# Mutations in a nanobody modelled against a colicin immunity domain-containing protein

The target is a colicin immunity domain-containing protein from unclassified Nocardioides, and the sequence shown may be one domain of it.

Target sequence: MMDETARPLIVLTQSFLAGEMDASTFDEGFREIFSRMPHLEEETFFALENLAVACSDYIEEPEFRLEETDLDEEGLRAAATHALTRLGLA

Starting nanobody (VHH) binder, numbered sequentially along the chain: QVKLEESGGGLVQAGGSLRLSCAASGSKKYFNVMGWFRQAPGKEREFVADISSNRYSIYYADSVKGRFTIYRDNYKNTVYLQMNSLKPEDTAVYYCNAQRIERGEEYWGQGTQVTVSS

Backbone model:
Amino acid sequence: MMDETARPLIVLTQSFLAGEMDASTFDEGFREIFSRMPHLEEETFFALENLAVACSDYIEEPEFRLEETDLDEEGLRAAATHALTRLGLA
Amino acid sequence: QVKLEESGGGLVQAGGSLRLSCAASGSKKYFNVMGWFRQAPGKEREFVADISSNRYSIYYADSVKGRFTIYRDNYKNTVYLQMNSLKPEDTAVYYCNAQRIERGEEYWGQGTQVTVSS
Repeated sequence: MMDETARPLIVLTQSFLAGEMDASTFDEGFREIFSRMPHLEEETFFALENLAVACSDYIEEPEFRLEETDLDEEGLRAAATHALTRLGLA
Repeated sequence: QVKLEESGGGLVQAGGSLRLSCAASGSKKYFNVMGWFRQAPGKEREFVADISSNRYSIYYADSVKGRFTIYRDNYKNTVYLQMNSLKPEDTAVYYCNAQRIERGEEYWGQGTQVTVSS
């Protein structure tokens, strides 16, 4: 059962995957909303936390991706898809 | 490179209050857990408090429960420790700790001295 409290993050993630916003806008928006999110059901929290970690590792410019954990847009899209799949929404 | 910077330490009389801050400034890295440890002279470093990023998993050492309050601002990547009703036995160097569990990473600050006079 999806935690309705998480709906703003779910909608944001769906918009990103639908091509309605760029990766940098998604990254910043996701991290800001997640950082202020009230208590979430455990399963929902862990799925979205994993995406928050991916956002925190997303680096827009290729020349600044200096660590193995740094992600490009393709990696961020994969993490976003994975999060929605865990939540039964993709 | 992640750097944890503590502040707010100092000298205070017993019964007084201090607020410690620890910022991972200049980094957007996500930390699952942030918290505080302390070390008094001649003793081992001991846990004081930690708080998860969801801010509802909060744990305190028995010796500080009811007197200390931990909280965090996830947007600022900053954790705070409000220390009330301070006792001489609270005298120690207080160290900030932050963890990125999904990446297996742990970070420590340099420490800030808290001294409680009787």

Every structure and outcome below is a prediction, and none rests on a binding measurement.

Trial 1. The mutation K29F, in CDR1 of the binder, is computed to be strongly unfavorable relative to the starting design. Lys29 forms salt bridges with Asp57 in a target helix and with target Glu67. Phenylalanine offers these carboxylates an uncharged ring, and the variant cannot be placed reliably on the target. The loss of charge pairing is a likely cause, perhaps compounded by the bulk of the ring. Lys29 is kept.

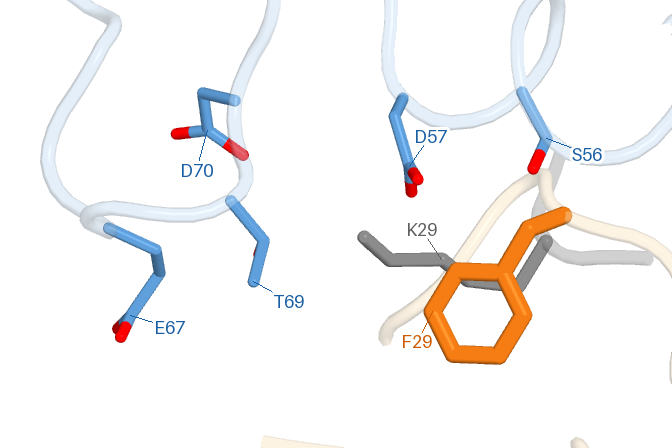
K29F near target Asp57 and Glu67, with the old side chain in gray, the new one in orange and target residues in blue. The close-ups each come from a single predicted structure, whose polar contacts are dashed; the text goes by what most predictions agree on, which may be fewer bonds.

Trial 2. At the preceding CDR1 position, K28L is computed to be strongly unfavorable. Binder Lys28 forms a salt bridge with target Asp27 and donates hydrogen bonds to the backbone of Cys55 and Tyr58. It also lies against target Ser56 and Arg31, despite sharing the charge of the latter. Leucine could supply nonpolar contact but none of the polar interactions, which may be why no dependable binding mode emerges. The starting design stands.

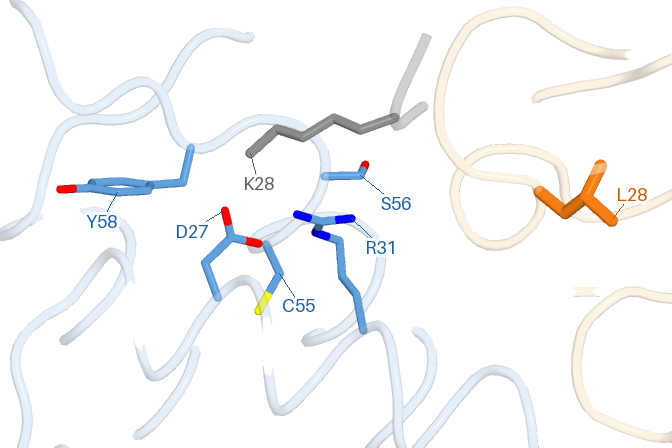
K28L, with the variant laid onto the earlier design's pose, beside target Asp27, Arg31, Cys55 and Tyr58.

Trial 3. K28R, at the same position, is computed to be about neutral. Arginine keeps the salt bridge with target Asp27 and stays against Arg31, to which its backbone now forms a hydrogen bond. It gives up the contacts with target Cys55, Ser56 and Tyr58. Elsewhere, binder Arg103 gains contact with target Val53, while binder Lys29 loses its salt bridge with Glu67. A long, positive side chain that reaches Asp27 thus seems to matter more than the exact hydrogen bonds. With no clear gain, Lys28 is retained.

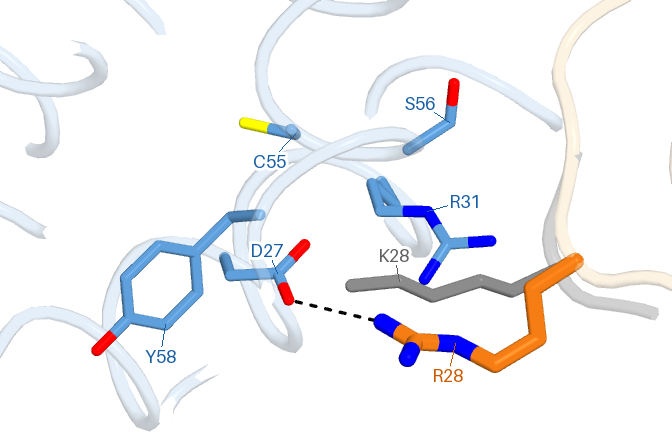
K28R among target Asp27, Arg31, Cys55, Ser56 and Tyr58.

Trial 4. In CDR2, the mutation S53L is computed to be unfavorable. Binder Ser53 only grazes target Phe45 and Glu49, and the leucine variant yields no trustworthy pose. So faint an original contact does not explain the result by itself. One possibility is that the space is too tight for leucine, or that a nonpolar group sits poorly beside the Glu49 carboxylate. The serine stays.

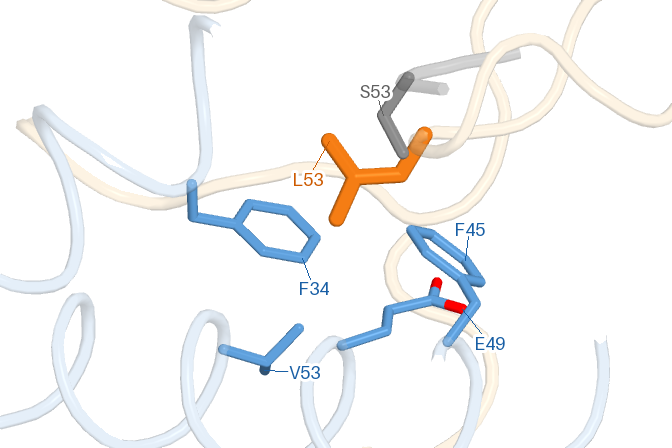
S53L next to target Phe45 and Glu49.

Trial 5. Y30K, in CDR1, is computed to be unfavorable against the best design so far, still the starting sequence. Binder Tyr30 rests on target Phe34, Glu49, Ala52 and Val53, all in helices, and forms a hydrogen bond with Glu49. Lysine could in principle pair with that glutamate, but the placement of the variant is uncertain. A thin, flexible chain is probably a poor substitute for a ring on this largely nonpolar patch, and the mutation is dropped.

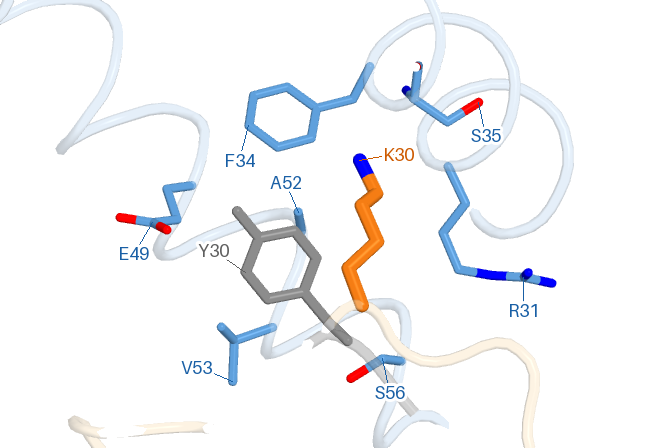
Y30K, with the variant laid onto the earlier design's pose, near target Phe34, Glu49, Ala52 and Val53.

Trial 6. The CDR2 mutation Y56L is computed to make little difference. Binder Tyr56 leans against His39 in a target loop, and leucine does the same. The only other change is a new contact between binder Arg103 and target Val53. A sizeable aliphatic side chain apparently covers the histidine about as well as an aromatic one. The starting design remains the best design so far.

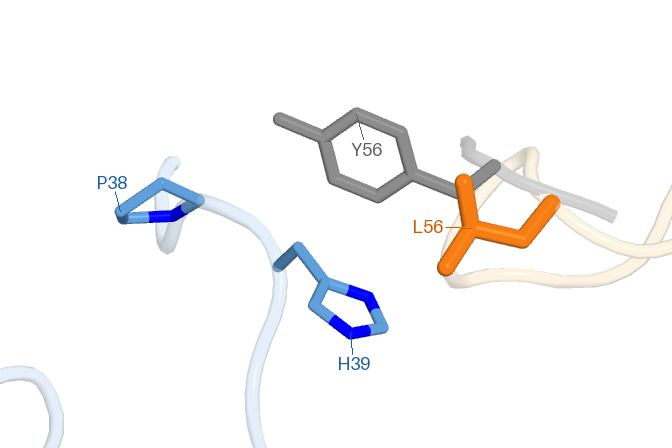
Y56L beside target Pro38 and His39.

Trial 7. K28N, in CDR1, is computed to be unfavorable. Asparagine can donate hydrogen bonds, but it is shorter than lysine and has no charge with which to form the salt bridge to target Asp27. The variant has no well-defined position on the target. Together with the leucine and arginine results, this suggests that binder position 28 needs reach and positive charge, and that polarity alone is insufficient. Lys28 is kept.

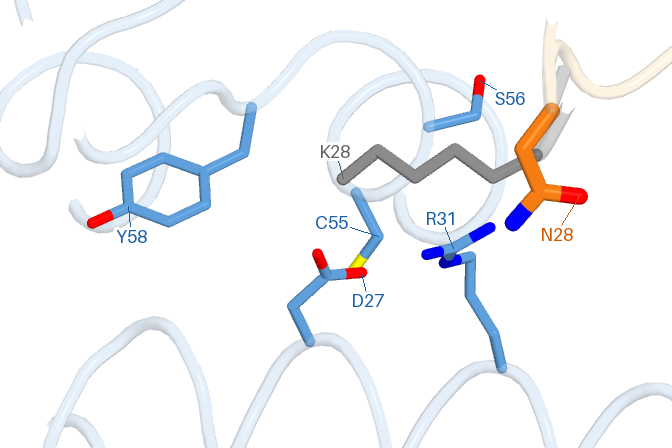
K28N near target Asp27, Arg31, Cys55 and Tyr58.

Trial 8. For K29S, also in CDR1, the outcome is computed to be unfavorable. Serine cannot reproduce the salt bridges from binder Lys29 to target Asp57 and Glu67, and the modelled complex is unreliable. Since both a small polar residue and a large aromatic one fare worse than lysine, the missing charge is the simplest shared explanation. The mutation is not carried forward.

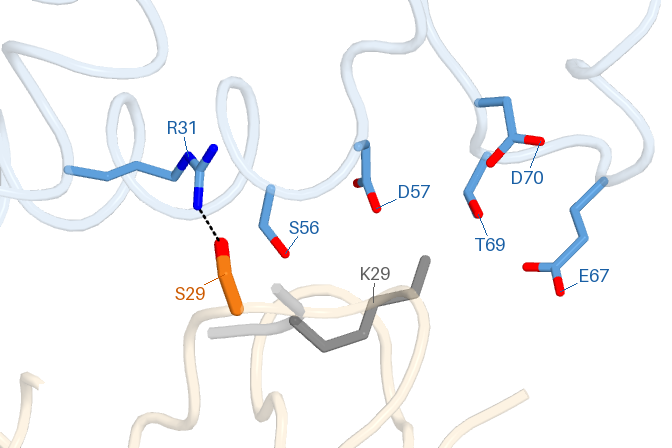
K29S facing target Asp57, Glu67 and Asp70.

Trial 9. The CDR1 mutation Y30W is computed to be favorable. Like tyrosine, tryptophan lies against target Phe34, Glu49 and Val53 and forms a hydrogen bond with Glu49. It adds contact with target Ser35, while Ala52 drops out in this model. Elsewhere, binder Arg103 takes over from binder Glu102 in touching target Val53, and framework Tyr75 of the binder parts from target Glu32. The broader indole ring plausibly covers the patch more fully while still offering a hydrogen-bond donor. This variant becomes the best design so far.

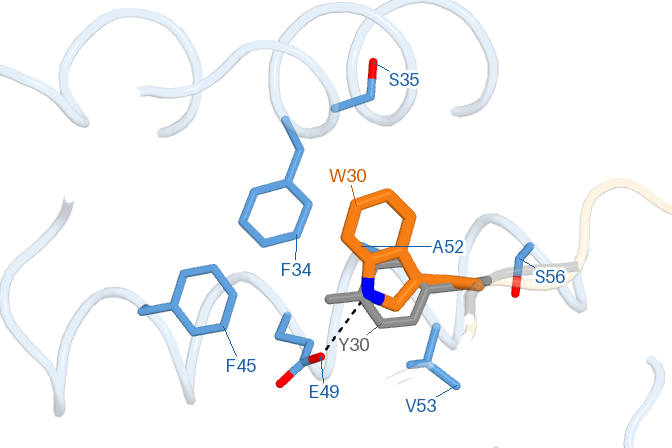
Y30W among target Phe34, Ser35, Glu49, Ala52 and Val53.

Trial 10. Introduced into the Trp30 design, the CDR2 mutation S53F is computed to be strongly unfavorable. In this background, binder Ser53 forms a hydrogen bond with target Glu49. Phenylalanine removes the hydroxyl and adds a large ring, and no credible pose results. As with leucine, crowding or the loss of a polar partner for Glu49 could be responsible, and the nearby target Phe45 evidently does not make this a good site for a large hydrophobic residue. Ser53 is retained.

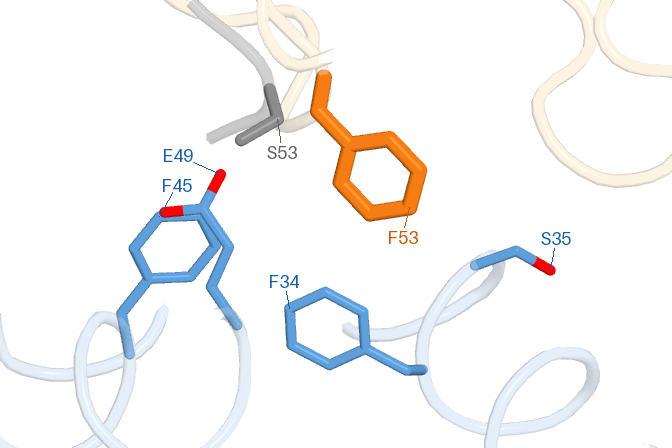
S53F near target Phe34, Phe45 and Glu49.

Trial 11. W30T, in CDR1, is computed to be strongly unfavorable. Threonine is much too small to span the surface that binder Trp30 covers across target Phe34, Ser35, Glu49 and Val53, and its hydroxyl is unlikely to reach Glu49 as the indole nitrogen can. The variant's orientation on the target is unresolved. The result supports the inference that this position needs a large ring, and Trp30 stays.

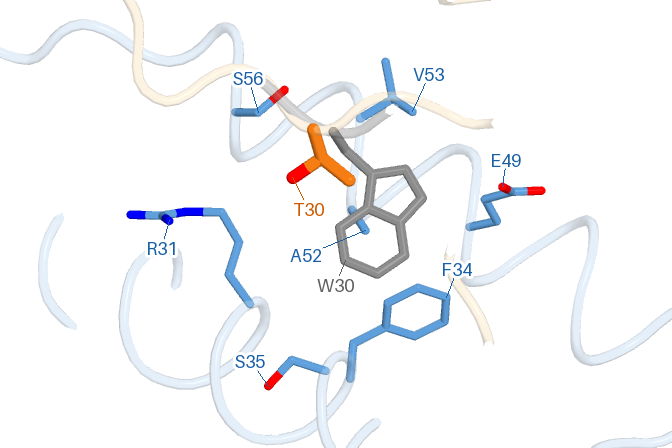
W30T beside target Phe34, Ser35, Glu49 and Val53.

Trial 12. In CDR2, S57Y is computed to be favorable. Binder Ser57 has no consistent contact with the target, whereas tyrosine reaches Glu42 in a target helix, lying along it and forming a hydrogen bond. Other binder residues also gain: Ser53 touches target Phe45, Tyr56 forms a hydrogen bond with His39, and Tyr75 forms a backbone-to-backbone hydrogen bond with Ser35. The longer side chain appears to extend the interface and may steady this side of the binder. Tyr57 joins Trp30 in the best design so far.

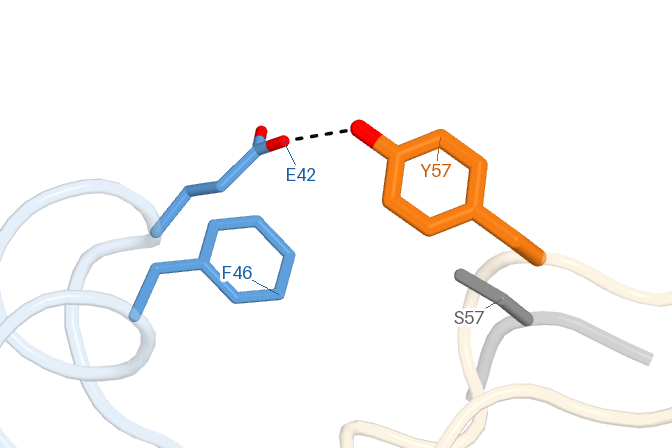
S57Y next to target Glu42 and Phe46.

Trial 13. The CDR3 mutation R103K is computed to be strongly unfavorable. Binder Arg103 forms a salt bridge with target Asp57 and touches Val53 and the loop residue Thr69. Lysine keeps the salt bridge and the Val53 contact but loses Thr69, and binder Arg100 loses a hydrogen bond to target Ser56. These modest changes only partly account for so large an effect. The broad, flat guanidinium group may fill the site and support CDR3 in a way that an amino group cannot. Arg103 is kept.

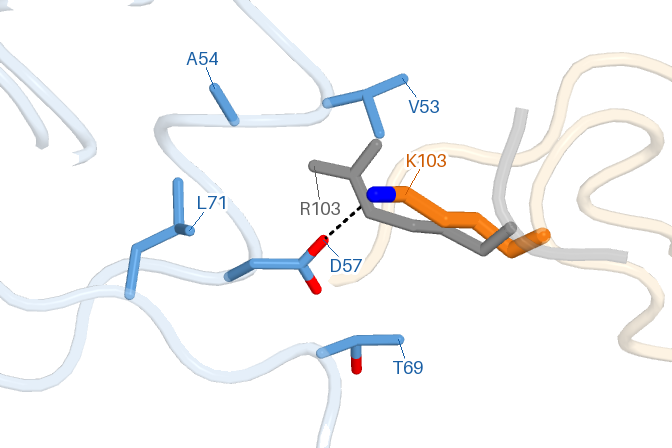
R103K among target Val53, Asp57 and Thr69.

Trial 14. Further along CDR3, E105L is computed to be favorable. Binder Glu105 sits close to the like-charged target Glu67, while leucine makes no persistent contact with the target. The benefit therefore probably comes from relieving repulsion, with no sign of new hydrophobic packing. Binder Lys29 also rearranges, giving up its salt bridge with Glu67 and instead lying against target Ser56 and forming a hydrogen bond to its backbone. The best design so far now carries Trp30, Tyr57 and Leu105.

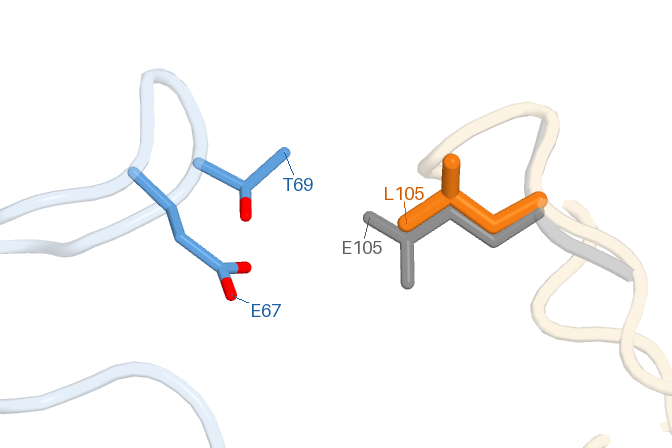
E105L near target Glu67 and Thr69.

Trial 15. Y56T, in CDR2, is computed to be unfavorable. Threonine still touches target His39 but lacks the hydrogen bond that binder Tyr56 makes with it, and the binder shifts on the target. In the new pose, binder Lys28 loses its salt bridge with target Asp27 and its contact with Arg31. Binder Lys29 gains a salt bridge with target Asp70, and Trp30 gains contact with target Arg31 and Ser56, apparently without making up the loss. Because leucine was tolerated earlier, the small size of threonine may matter more than the missing hydrogen bond. Tyr56 is retained.

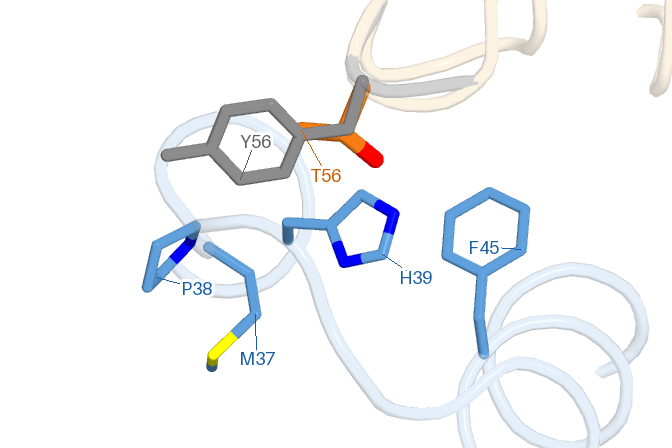
Y56T, with the old binder laid onto the new pose, beside target Met37, Pro38 and His39.

Trial 16. Tried again, now with the three accepted mutations present, Y56L is computed to be roughly neutral. Leucine loses the hydrogen bond to target His39 and only brushes that residue, with no other contact changes. The hydrogen bond therefore seems dispensable. The His39 contact alone does not explain why leucine is tolerated when threonine is not, although side-chain size or an effect on CDR2 shape could. The best design so far is unchanged.

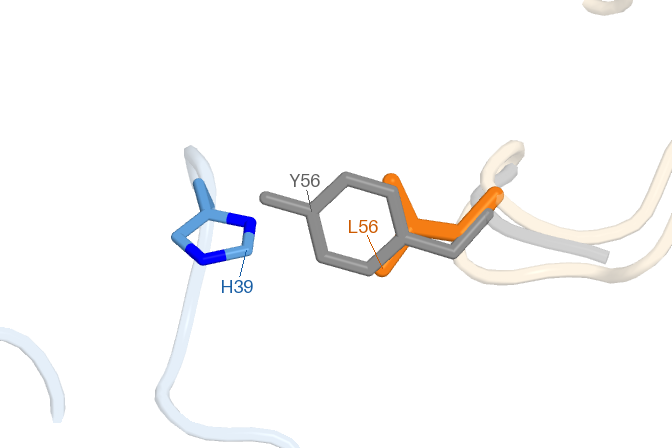
Y56L next to target His39.

Trial 17. The CDR1 mutation W30I is computed to be strongly unfavorable. In the best design so far, binder Trp30 covers target Phe34, Ser35, Glu49, Ala52 and Val53 and forms a hydrogen bond with Glu49. Isoleucine keeps only Ala52 and Val53 of these, adding contact with target Arg31 and Ser56 and a hydrogen bond from its own backbone to Ser56. Binder Lys29 trades its Ser56 contacts for a salt bridge with target Asp70, and binder Ser53 leaves Phe45. Binder Asn32 and Tyr56 gain contact with target Glu49 and Pro38, respectively. Hydrophobicity alone appears insufficient without a ring that reaches both Phe34 and Glu49, and Trp30 is kept.

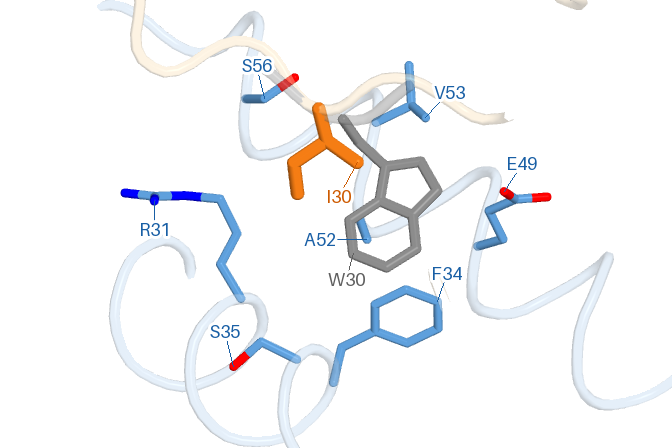
W30I among target Arg31, Phe34, Glu49, Ala52, Val53 and Ser56.

The best design overall carries Y30W, S57Y and E105L. It is computed to be far more favorable than the starting design, and its predicted interface is of moderate confidence.

Final sequence: QVKLEESGGGLVQAGGSLRLSCAASGSKKWFNVMGWFRQAPGKEREFVADISSNRYYIYYADSVKGRFTIYRDNYKNTVYLQMNSLKPEDTAVYYCNAQRIERGLEYWGQGTQVTVSS

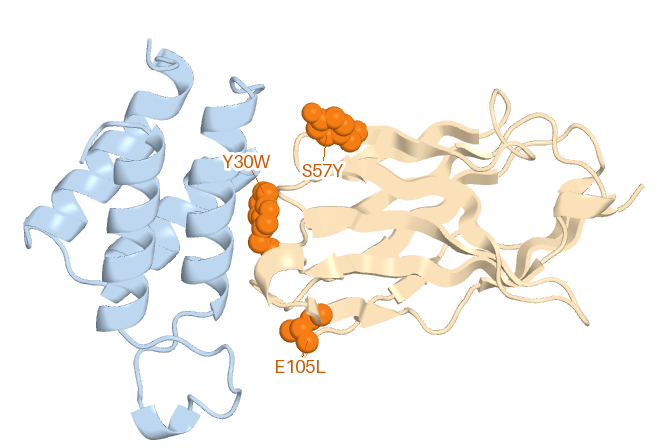
The whole final complex, with the target in pale blue, the binder in pale orange and the side chains that differ from the start as orange spheres.

For this target, the predictions favor a large aromatic hydrogen-bond donor at binder position 30, covering the helical patch around target Phe34, Ala52 and Val53 and reaching Glu49. Tryptophan does best, followed by tyrosine. They also favor positive side chains facing the target's acidic residues: lysine or arginine at binder position 28 for Asp27, and lysine at 29 and specifically arginine at 103 for Asp57. Binder Arg100 also pairs with Asp57, though it is not varied here.

In CDR2, the predictions favor a small serine at 53 beside target Glu49, tyrosine or leucine at 56 near His39, and tyrosine at 57 to reach Glu42. At binder position 105, uncharged leucine is preferred near target Glu67. The choices they disfavor are uncharged residues at 28 or 29, nonaromatic residues at 30, bulky hydrophobic residues at 53, threonine at 56, lysine at 103 and a negative charge at 105.